The starting design was a 68-residue helical minibinder, modelled against a helical patch of bacterial phosphoheptose isomerase. Every structure and outcome here was computed rather than measured, with the effect of each change judged from a prediction of the complex.

Target sequence: MTLGSQAEEFSKLVSAGKFSDSLGGQLDVEAGVDRIFEELQRAKESGRGVFVIGNGGSAAVASHVVTDFVNKGGLRASTLHDSALLSCMANDYGYENAFARILHTVAQEGDVLIAISSSGQSVNIHNAVRRMKEIGGTAVSMSGFKEDNPLRSLGDLNFWIDSDGYGFVEMGHLFLLHHVADRLASGK

Starting binder: MDLFDVFERVAELAGVSPKTVTDAAFDYMDEAIANGNSQDYMIDALEDLMDEFGVSDADADEILEEYR

Predicted structure:
């Protein structure tokens, strides 16, 4: 695989990404992107928060996205990845419940969660989505790897990239969310 | 079976919202954590939760067996 052919494959994977709602109804990719943009605009206009989370490389994606959401989007955005906070909650409640326990305290109705798991298998991400929905927030999930991964059925809106490659999946998630951040900056 | 699966099952058995159960569950977990982070303390928190919501002893035993 050459760099050029890898770039072509990436473009195809992102363009062919799939959005679904909590009932399994599918949206075309542009309609799904519009829904994320609209939810973030609503959160901004109503003074609500935006949380972006992930593990490992997806935590790095989340941190990048939060930077642009704050700086260019004017959103009340944050991660939940502060090492003291995350380690405290993981130590006390178990890592699988750490994000959910943080959201229990800091989230409120109308907030937005963007929850990222390349495999869609990470229980701490599942539980964060479940808790956010219980609170009355909007949950957007982002995954890849297996088409039937459990994260795809948990969010109000779920994005999936058809790749087993961490690089393609992580970069595809970042590319989509950066596209949304650019739209927020331009007002379009 | 993870903890949020337990919370949903308790909510179904008690006929209440998942939010109601999860809110109460974190209160019981907070108490249990004050005494330690072991699995035994988590089991105590789940037992208190299920007692509050009127889960039968038989259902509670089944849930705890599946949780472990």
């Amino acid at each position: 695989m050459t760099l050029g052919s890898q770039a072509e494959e990436f473009s195809k994977l992102v363009s062919a990404g799939k959005f679904s709602d909590s009932l399994g109804g599918q949206l075309d990719v542009e309609a799904g992107v519009d829904r994320i943009f609209e939810e973030l605009q609503r959160a901004k206009e109503s003074g609500r928060g935006v949380f972006v989370i992930g593990n490992g490389g997806s935590a790095a994606v989340a941190s990048h996205v939060v930077t642009d959401f704050v700086n260019k989007g004017g959103l009340r955005a944050s991660t939940l990845h502060d090492s003291a906070l995350l380690s405290c909650m993981a130590n006390d409640y178990g890592y699988e419940n750490a994000f959910a326990r943080i959201l229990h305290t800091v989230a409120q109705e109308g907030d937005v969660l963007i929850a990222i798991s390349s495999s869609g298998q990470s229980v701490n991400i599942h539980n964060a989505v479940r808790r956010m929905k219980e609170i009355g927030g909007t949950a957007v999930s982002m995954s890849g790897f297996k088409e039937d991964n459990p994260l795809r059925s948990l969010g109000d809106l779920n994005f999936w990239i058809d790749s087993d490659g961490y690089g393609f999946v992580e970069m595809g998630h970042l590319f989509l969310l950066h596209h949304v951040a650019d739209r927020l900056a331009s007002g379009k | 079976m993870d903890l949020f699966d337990v919370f949903e099952r308790v909510a179904e058995l008690a006929g209440v919202s998942p939010k109601t159960v999860t809110d109460a569950a974190f209160d019981y977990m907070d108490e249990a954590i004050a005494n330690g982070n072991s699995q035994d303390y988590m089991i105590d928190a789940l037992e208190d939760l299920m007692d509050e919501f009127g889960v039968s002893d038989a259902d509670a035993d089944e849930i705890l067996e599946e949780y472990r």

The binder lay on the target mainly through its first two helices. In the first, Phe4 packed against the target's Ala100, Asn127, Arg130 and Arg131, while Asp5 and Glu8 formed salt bridges with Arg130. The second ran from the target's Glu134, past Arg131, His104 and Arg101, to Tyr93 and Asp92. Each trial was built on the best design so far, called the reference, and compared with it.

The first trial made the change Pro18→Thr in the binder's second helix, where the proline rested against the target's Glu134. This binder was predicted to bind about as strongly as the reference. Threonine donated a hydrogen bond to Glu134, but such a bond may gain little when water can supply the same thing. The proline stayed.

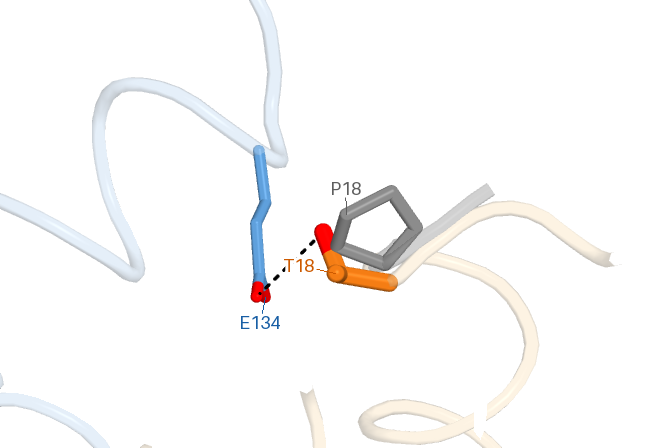
Pro18→Thr beside the target's Glu134, with the old side chain in gray, the new one in orange and target residues in blue. Only one of the repeated predictions is pictured each time, with dashes for its possible hydrogen bonds; the description keeps to bonds found in a majority of the models.

Next came Asp23→Ser, replacing a second-helix aspartate that formed a salt bridge with the target's Arg131. Binding was expected to decrease sharply, and the change was dropped. The variant could not be placed on the target with confidence, so its contacts are unknown. Serine is short and uncharged, and the loss of a charged partner for Arg131 is a plausible cause.

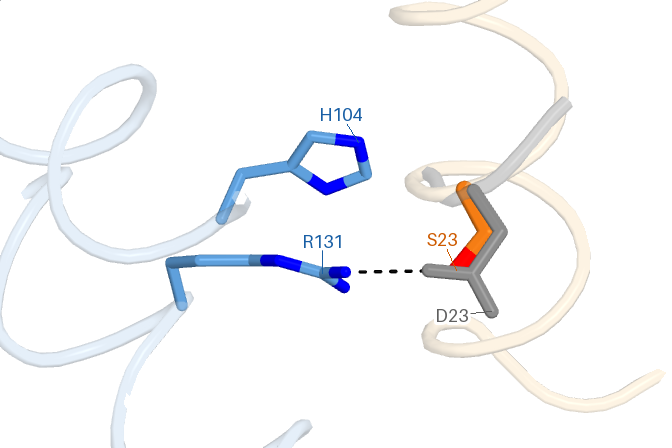
Asp23→Ser, with the target's His104 and Arg131.

Asn37→Arg altered a binder loop residue that only grazed the target's Asp92. With this change, predicted affinity held steady. The arginine lay against Asp92 and formed a salt bridge with it, but at the edge of the interface, the cost of restraining a long, flexible side chain may have cancelled the attraction. Asn37 was retained.

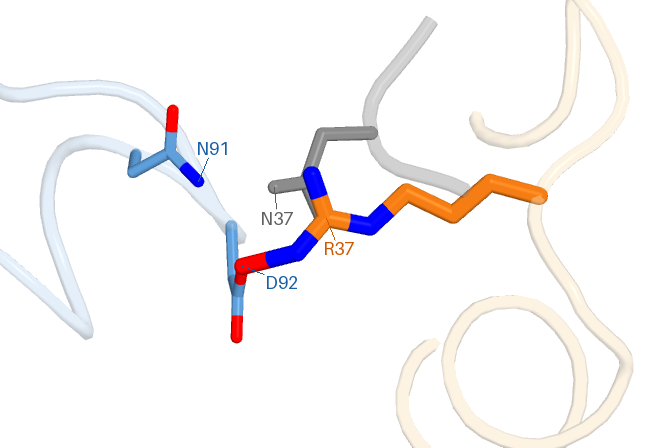
Asn37→Arg near the target's Asn91 and Asp92, with the old binder laid onto the new pose.

Leu3→Gln + Phe26→Met changed both of the binder's contacting helices at once. Leu3 had brushed the target's Asn97, and Phe26 had packed against its Arg101 and His104. Affinity was predicted to drop steeply, and the pair was discarded. No reliable pose emerged. Losing a flat aromatic ring from the middle of the interface could explain this, though the trial could not separate the two changes.

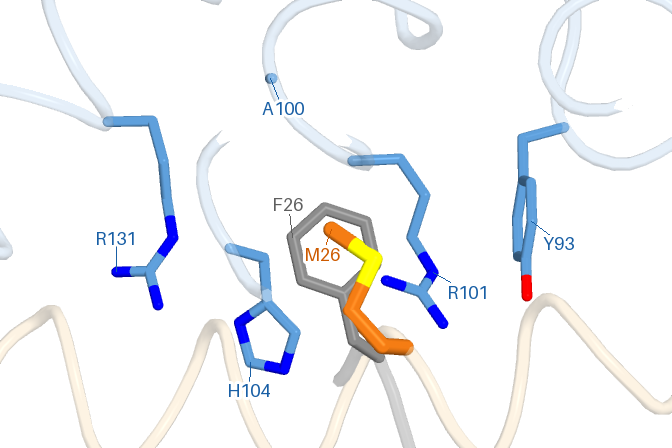
Phe26→Met, with the target's Tyr93, Ala100, Arg101, His104 and Arg131.

Ala45→Val lay in the binder's third helix, where the alanine had no consistent contact with the target. The variant was predicted to bind more strongly and became the reference. Valine made no lasting contact either, so the interface does not explain the gain. The larger side chain may have improved packing within the binder itself.

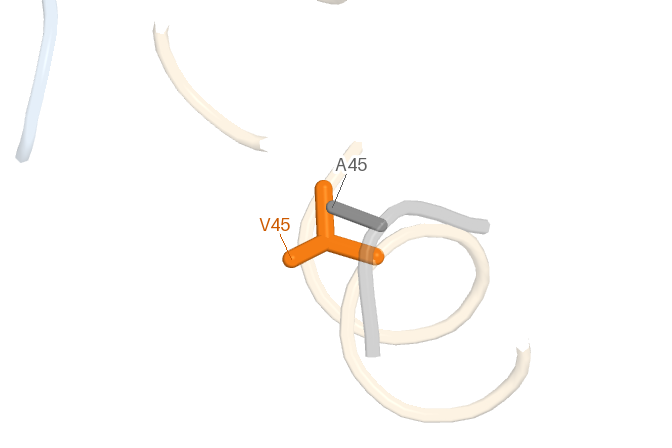
Ala45→Val, with no target residue close enough to be drawn.

Pro18→Val + Asp23→Asn replaced the proline resting on the target's Glu134 and the aspartate paired with its Arg131. Binding was expected to weaken greatly, and neither change was kept. Valine still packed against Glu134, while asparagine made a hydrogen bond to Arg131 in place of the salt bridge. Valine may have contributed, but together with the serine result, this suggests that position 23 needs a negative charge.

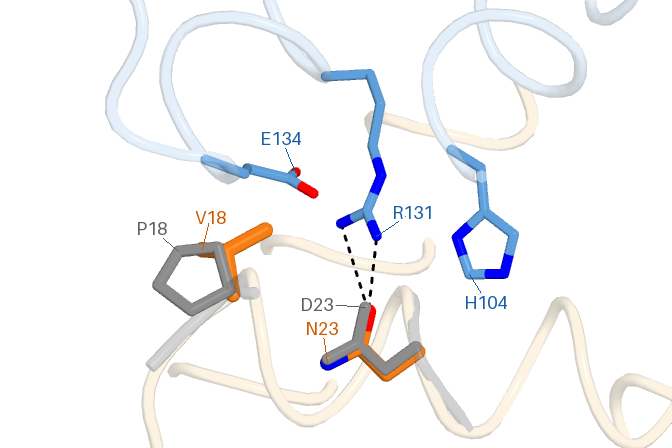
Pro18→Val + Asp23→Asn, with the target's His104, Arg131 and Glu134.

In Lys19→Tyr + Tyr41→Leu, the binder's lysine had lain against the target's Glu134, and its third-helix tyrosine had hydrogen-bonded to the backbone of the target's Asp92. Predicted affinity fell a long way, so the reference stood. Tyr19 spread across Arg131, Glu134 and Ile135, whereas Leu41 lost regular contact with the target. The missing backbone hydrogen bond, the loss of a positive charge near Glu134, or both could have been responsible.

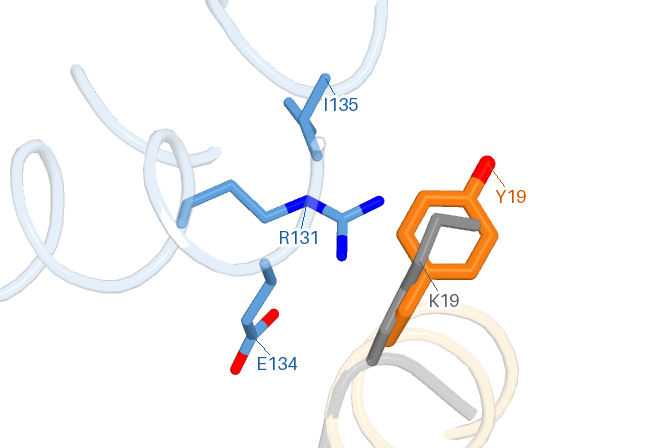
Lys19→Tyr, with the target's Arg131, Glu134 and Ile135.

Leu3→Phe put an aromatic ring in the first helix, where leucine had only just reached the target's Asn97. Modelled affinity decreased, and the change was set aside. The ring merely skimmed the target's Glu96 and Asn97, polar neighbours that probably offered little to a large hydrophobic group.

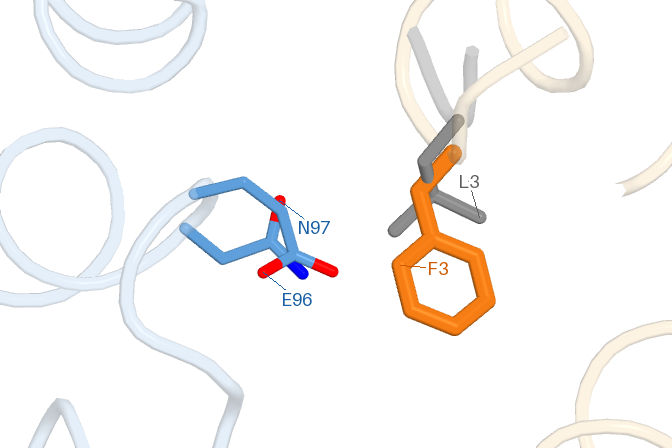
Leu3→Phe beside the target's Glu96 and Asn97.

Asp2→Asn + Ile33→Val touched opposite ends of the interface. The binder's Asp2 had formed a salt bridge with the target's Arg130, and Ile33 had packed against its Asp92 and Tyr93. This binder was predicted to bind more strongly than the reference, and both changes were carried forward. Asn2 gave up the salt bridge and sat loosely near Val123, Asn127 and Arg130, while Val33 kept the isoleucine's partners. These contacts offer no clear reason for the gain, and neither change can take the credit alone. With Asp5 and Glu8 already serving Arg130, the charge at position 2 may have been dispensable.

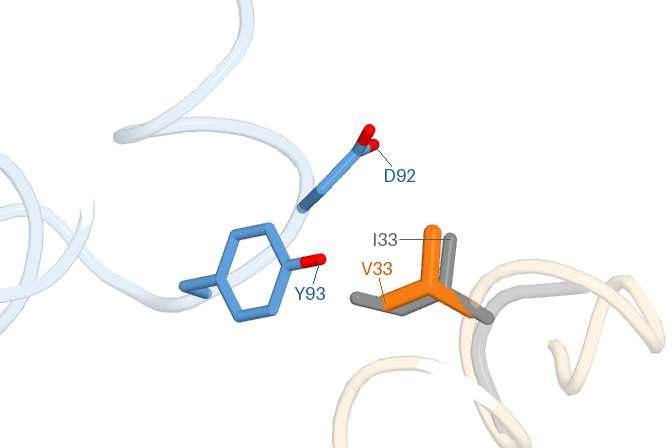
Ile33→Val, with the target's Asp92 and Tyr93.

Asp30→Gln replaced a second-helix residue that both hydrogen-bonded to the target's Tyr93 and formed a salt bridge with its Arg101. Binding was expected to decrease, so the aspartate stayed. Glutamine hydrogen-bonded to Arg101 but lost the link to Tyr93, and elsewhere the binder's Lys19 gained contact with the target's Ile135. A short, charged side chain apparently served Tyr93 and Arg101 better than a longer, neutral one.

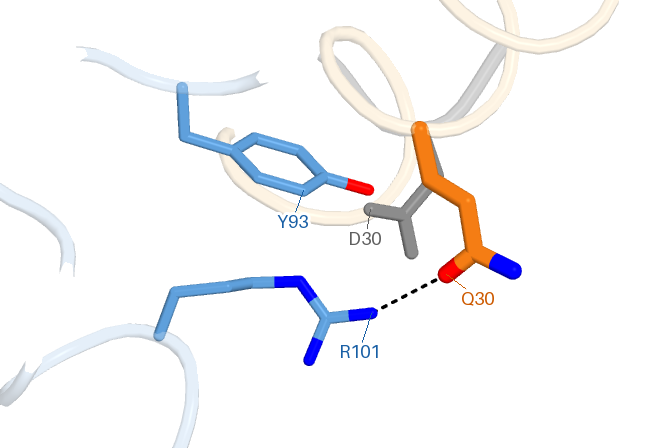
Asp30→Gln, with the target's Tyr93 and Arg101.

Leu3→Asp returned to the leucine in glancing contact with the target's Asn97. Predicted affinity rose, and this variant became the reference. Aspartate formed a hydrogen bond with Asn97, and the binder's Asn2 now packed against the target's Val123. A small hydrogen-bond acceptor seems to suit this polar spot better than leucine or phenylalanine, and aspartate also tends to stabilise the start of a helix. The earlier glutamine was no fair test of polarity here, since it came with a change to Phe26.

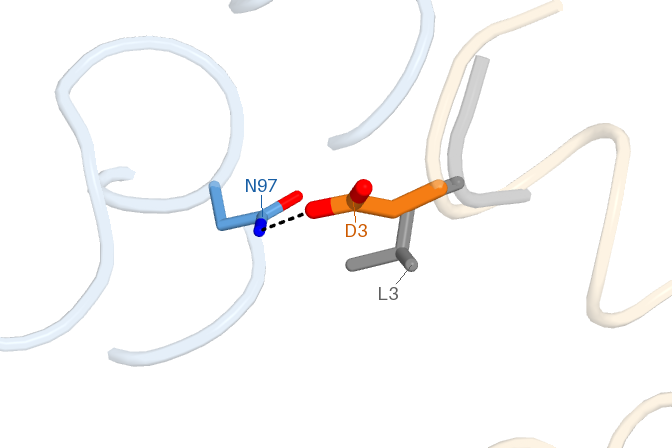
Leu3→Asp beside the target's Asn97.

Pro18→Tyr placed a much larger side chain where the binder's proline met the target's Glu134. Affinity was predicted to fall heavily, and the change was not adopted. The variant had no dependable pose. Since threonine had been tolerated, tyrosine may simply have been too bulky for this position.

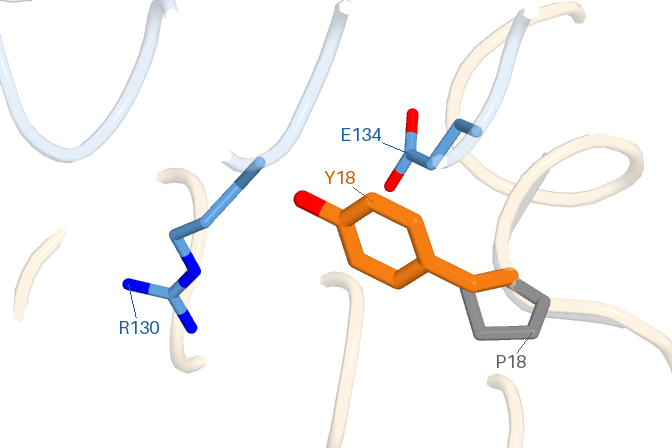
Pro18→Tyr near the target's Arg130 and Glu134, with the variant laid onto the earlier design's pose.

Pro18→Thr was then tried on the updated reference, whose proline still leaned on the target's Glu134. Predicted binding was again about level, and the proline remained. Threonine both packed against Glu134 and hydrogen-bonded to it, reinforcing the impression that a compact residue fits here but gains little from the extra bond.

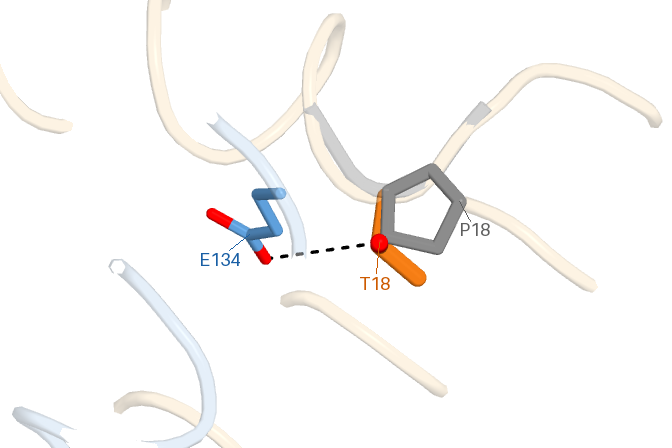
Pro18→Thr, with the target's Glu134.

Met29→Phe changed a second-helix methionine that packed against the target's Tyr93. Binding was expected to decrease substantially, so methionine was kept. Phenylalanine still packed against Tyr93, and the contacts alone do not account for the loss. A rigid ring may have fitted poorly where a flexible chain could adapt.

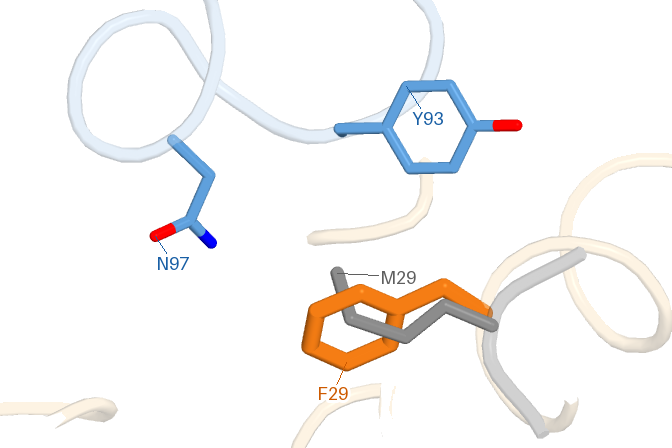
Met29→Phe, with the target's Tyr93 and Asn97.

Phe26→Leu replaced the binder ring that, in this reference, lay against the target's Ala100, Arg101 and His104. Predicted affinity fell, and the phenylalanine stayed. Leucine kept contact with His104 but no longer packed against Ala100 or Arg101. A broad aromatic face probably covers this patch better than an aliphatic side chain, which would also fit the earlier trial involving methionine.

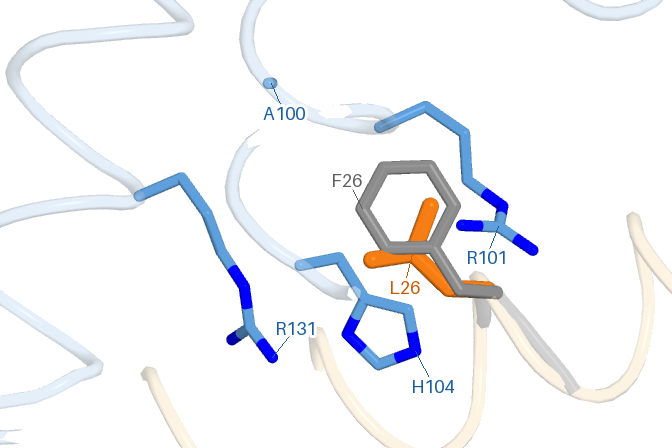
Phe26→Leu, with the target's Ala100, Arg101, His104 and Arg131.

The best design overall carried Asp2→Asn + Leu3→Asp + Ile33→Val + Ala45→Val. It was predicted to bind far better than the starting design, with a confidently modelled interface.

Final binder: MNDFDVFERVAELAGVSPKTVTDAAFDYMDEAVANGNSQDYMIDVLEDLMDEFGVSDADADEILEEYR

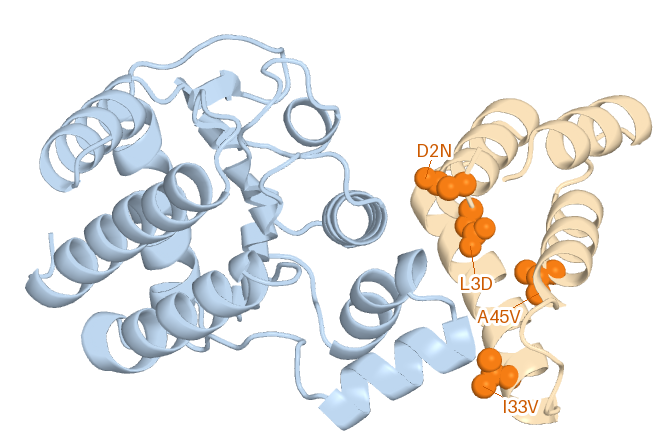
The whole final complex, with the target in pale blue, the binder in pale orange and the side chains that differ from the start as orange spheres.

For this target, the predictions favor a binder that meets its arginines with acidic side chains: Asp23 for Arg131, Asp30 for Arg101 and neighbouring Tyr93, and Asp5 and Glu8 for Arg130. Between these, they favor an aromatic ring at binder position 26 over the target's Ala100, Arg101 and His104, and a flexible methionine at 29 against Tyr93. The binder's Phe4 and Thr22 also carried the interface, although they, like Asp5 and Glu8, were never varied.

Around the edges, the predictions favor a small polar acceptor such as aspartate at binder position 3, facing the target's Asn97, and a compact proline or threonine at 18, facing Glu134. Asn2 and Val33 are supported as a pair, and Val45 despite lying away from the target. Lys19 and Tyr41 are worth keeping until tested separately. The changes to avoid are neutralising position 23 or 30, removing the ring at 26, and adding aromatic bulk at 3, 18 or 29. An extra hydrogen bond or salt bridge at the rim did not by itself guarantee stronger predicted binding.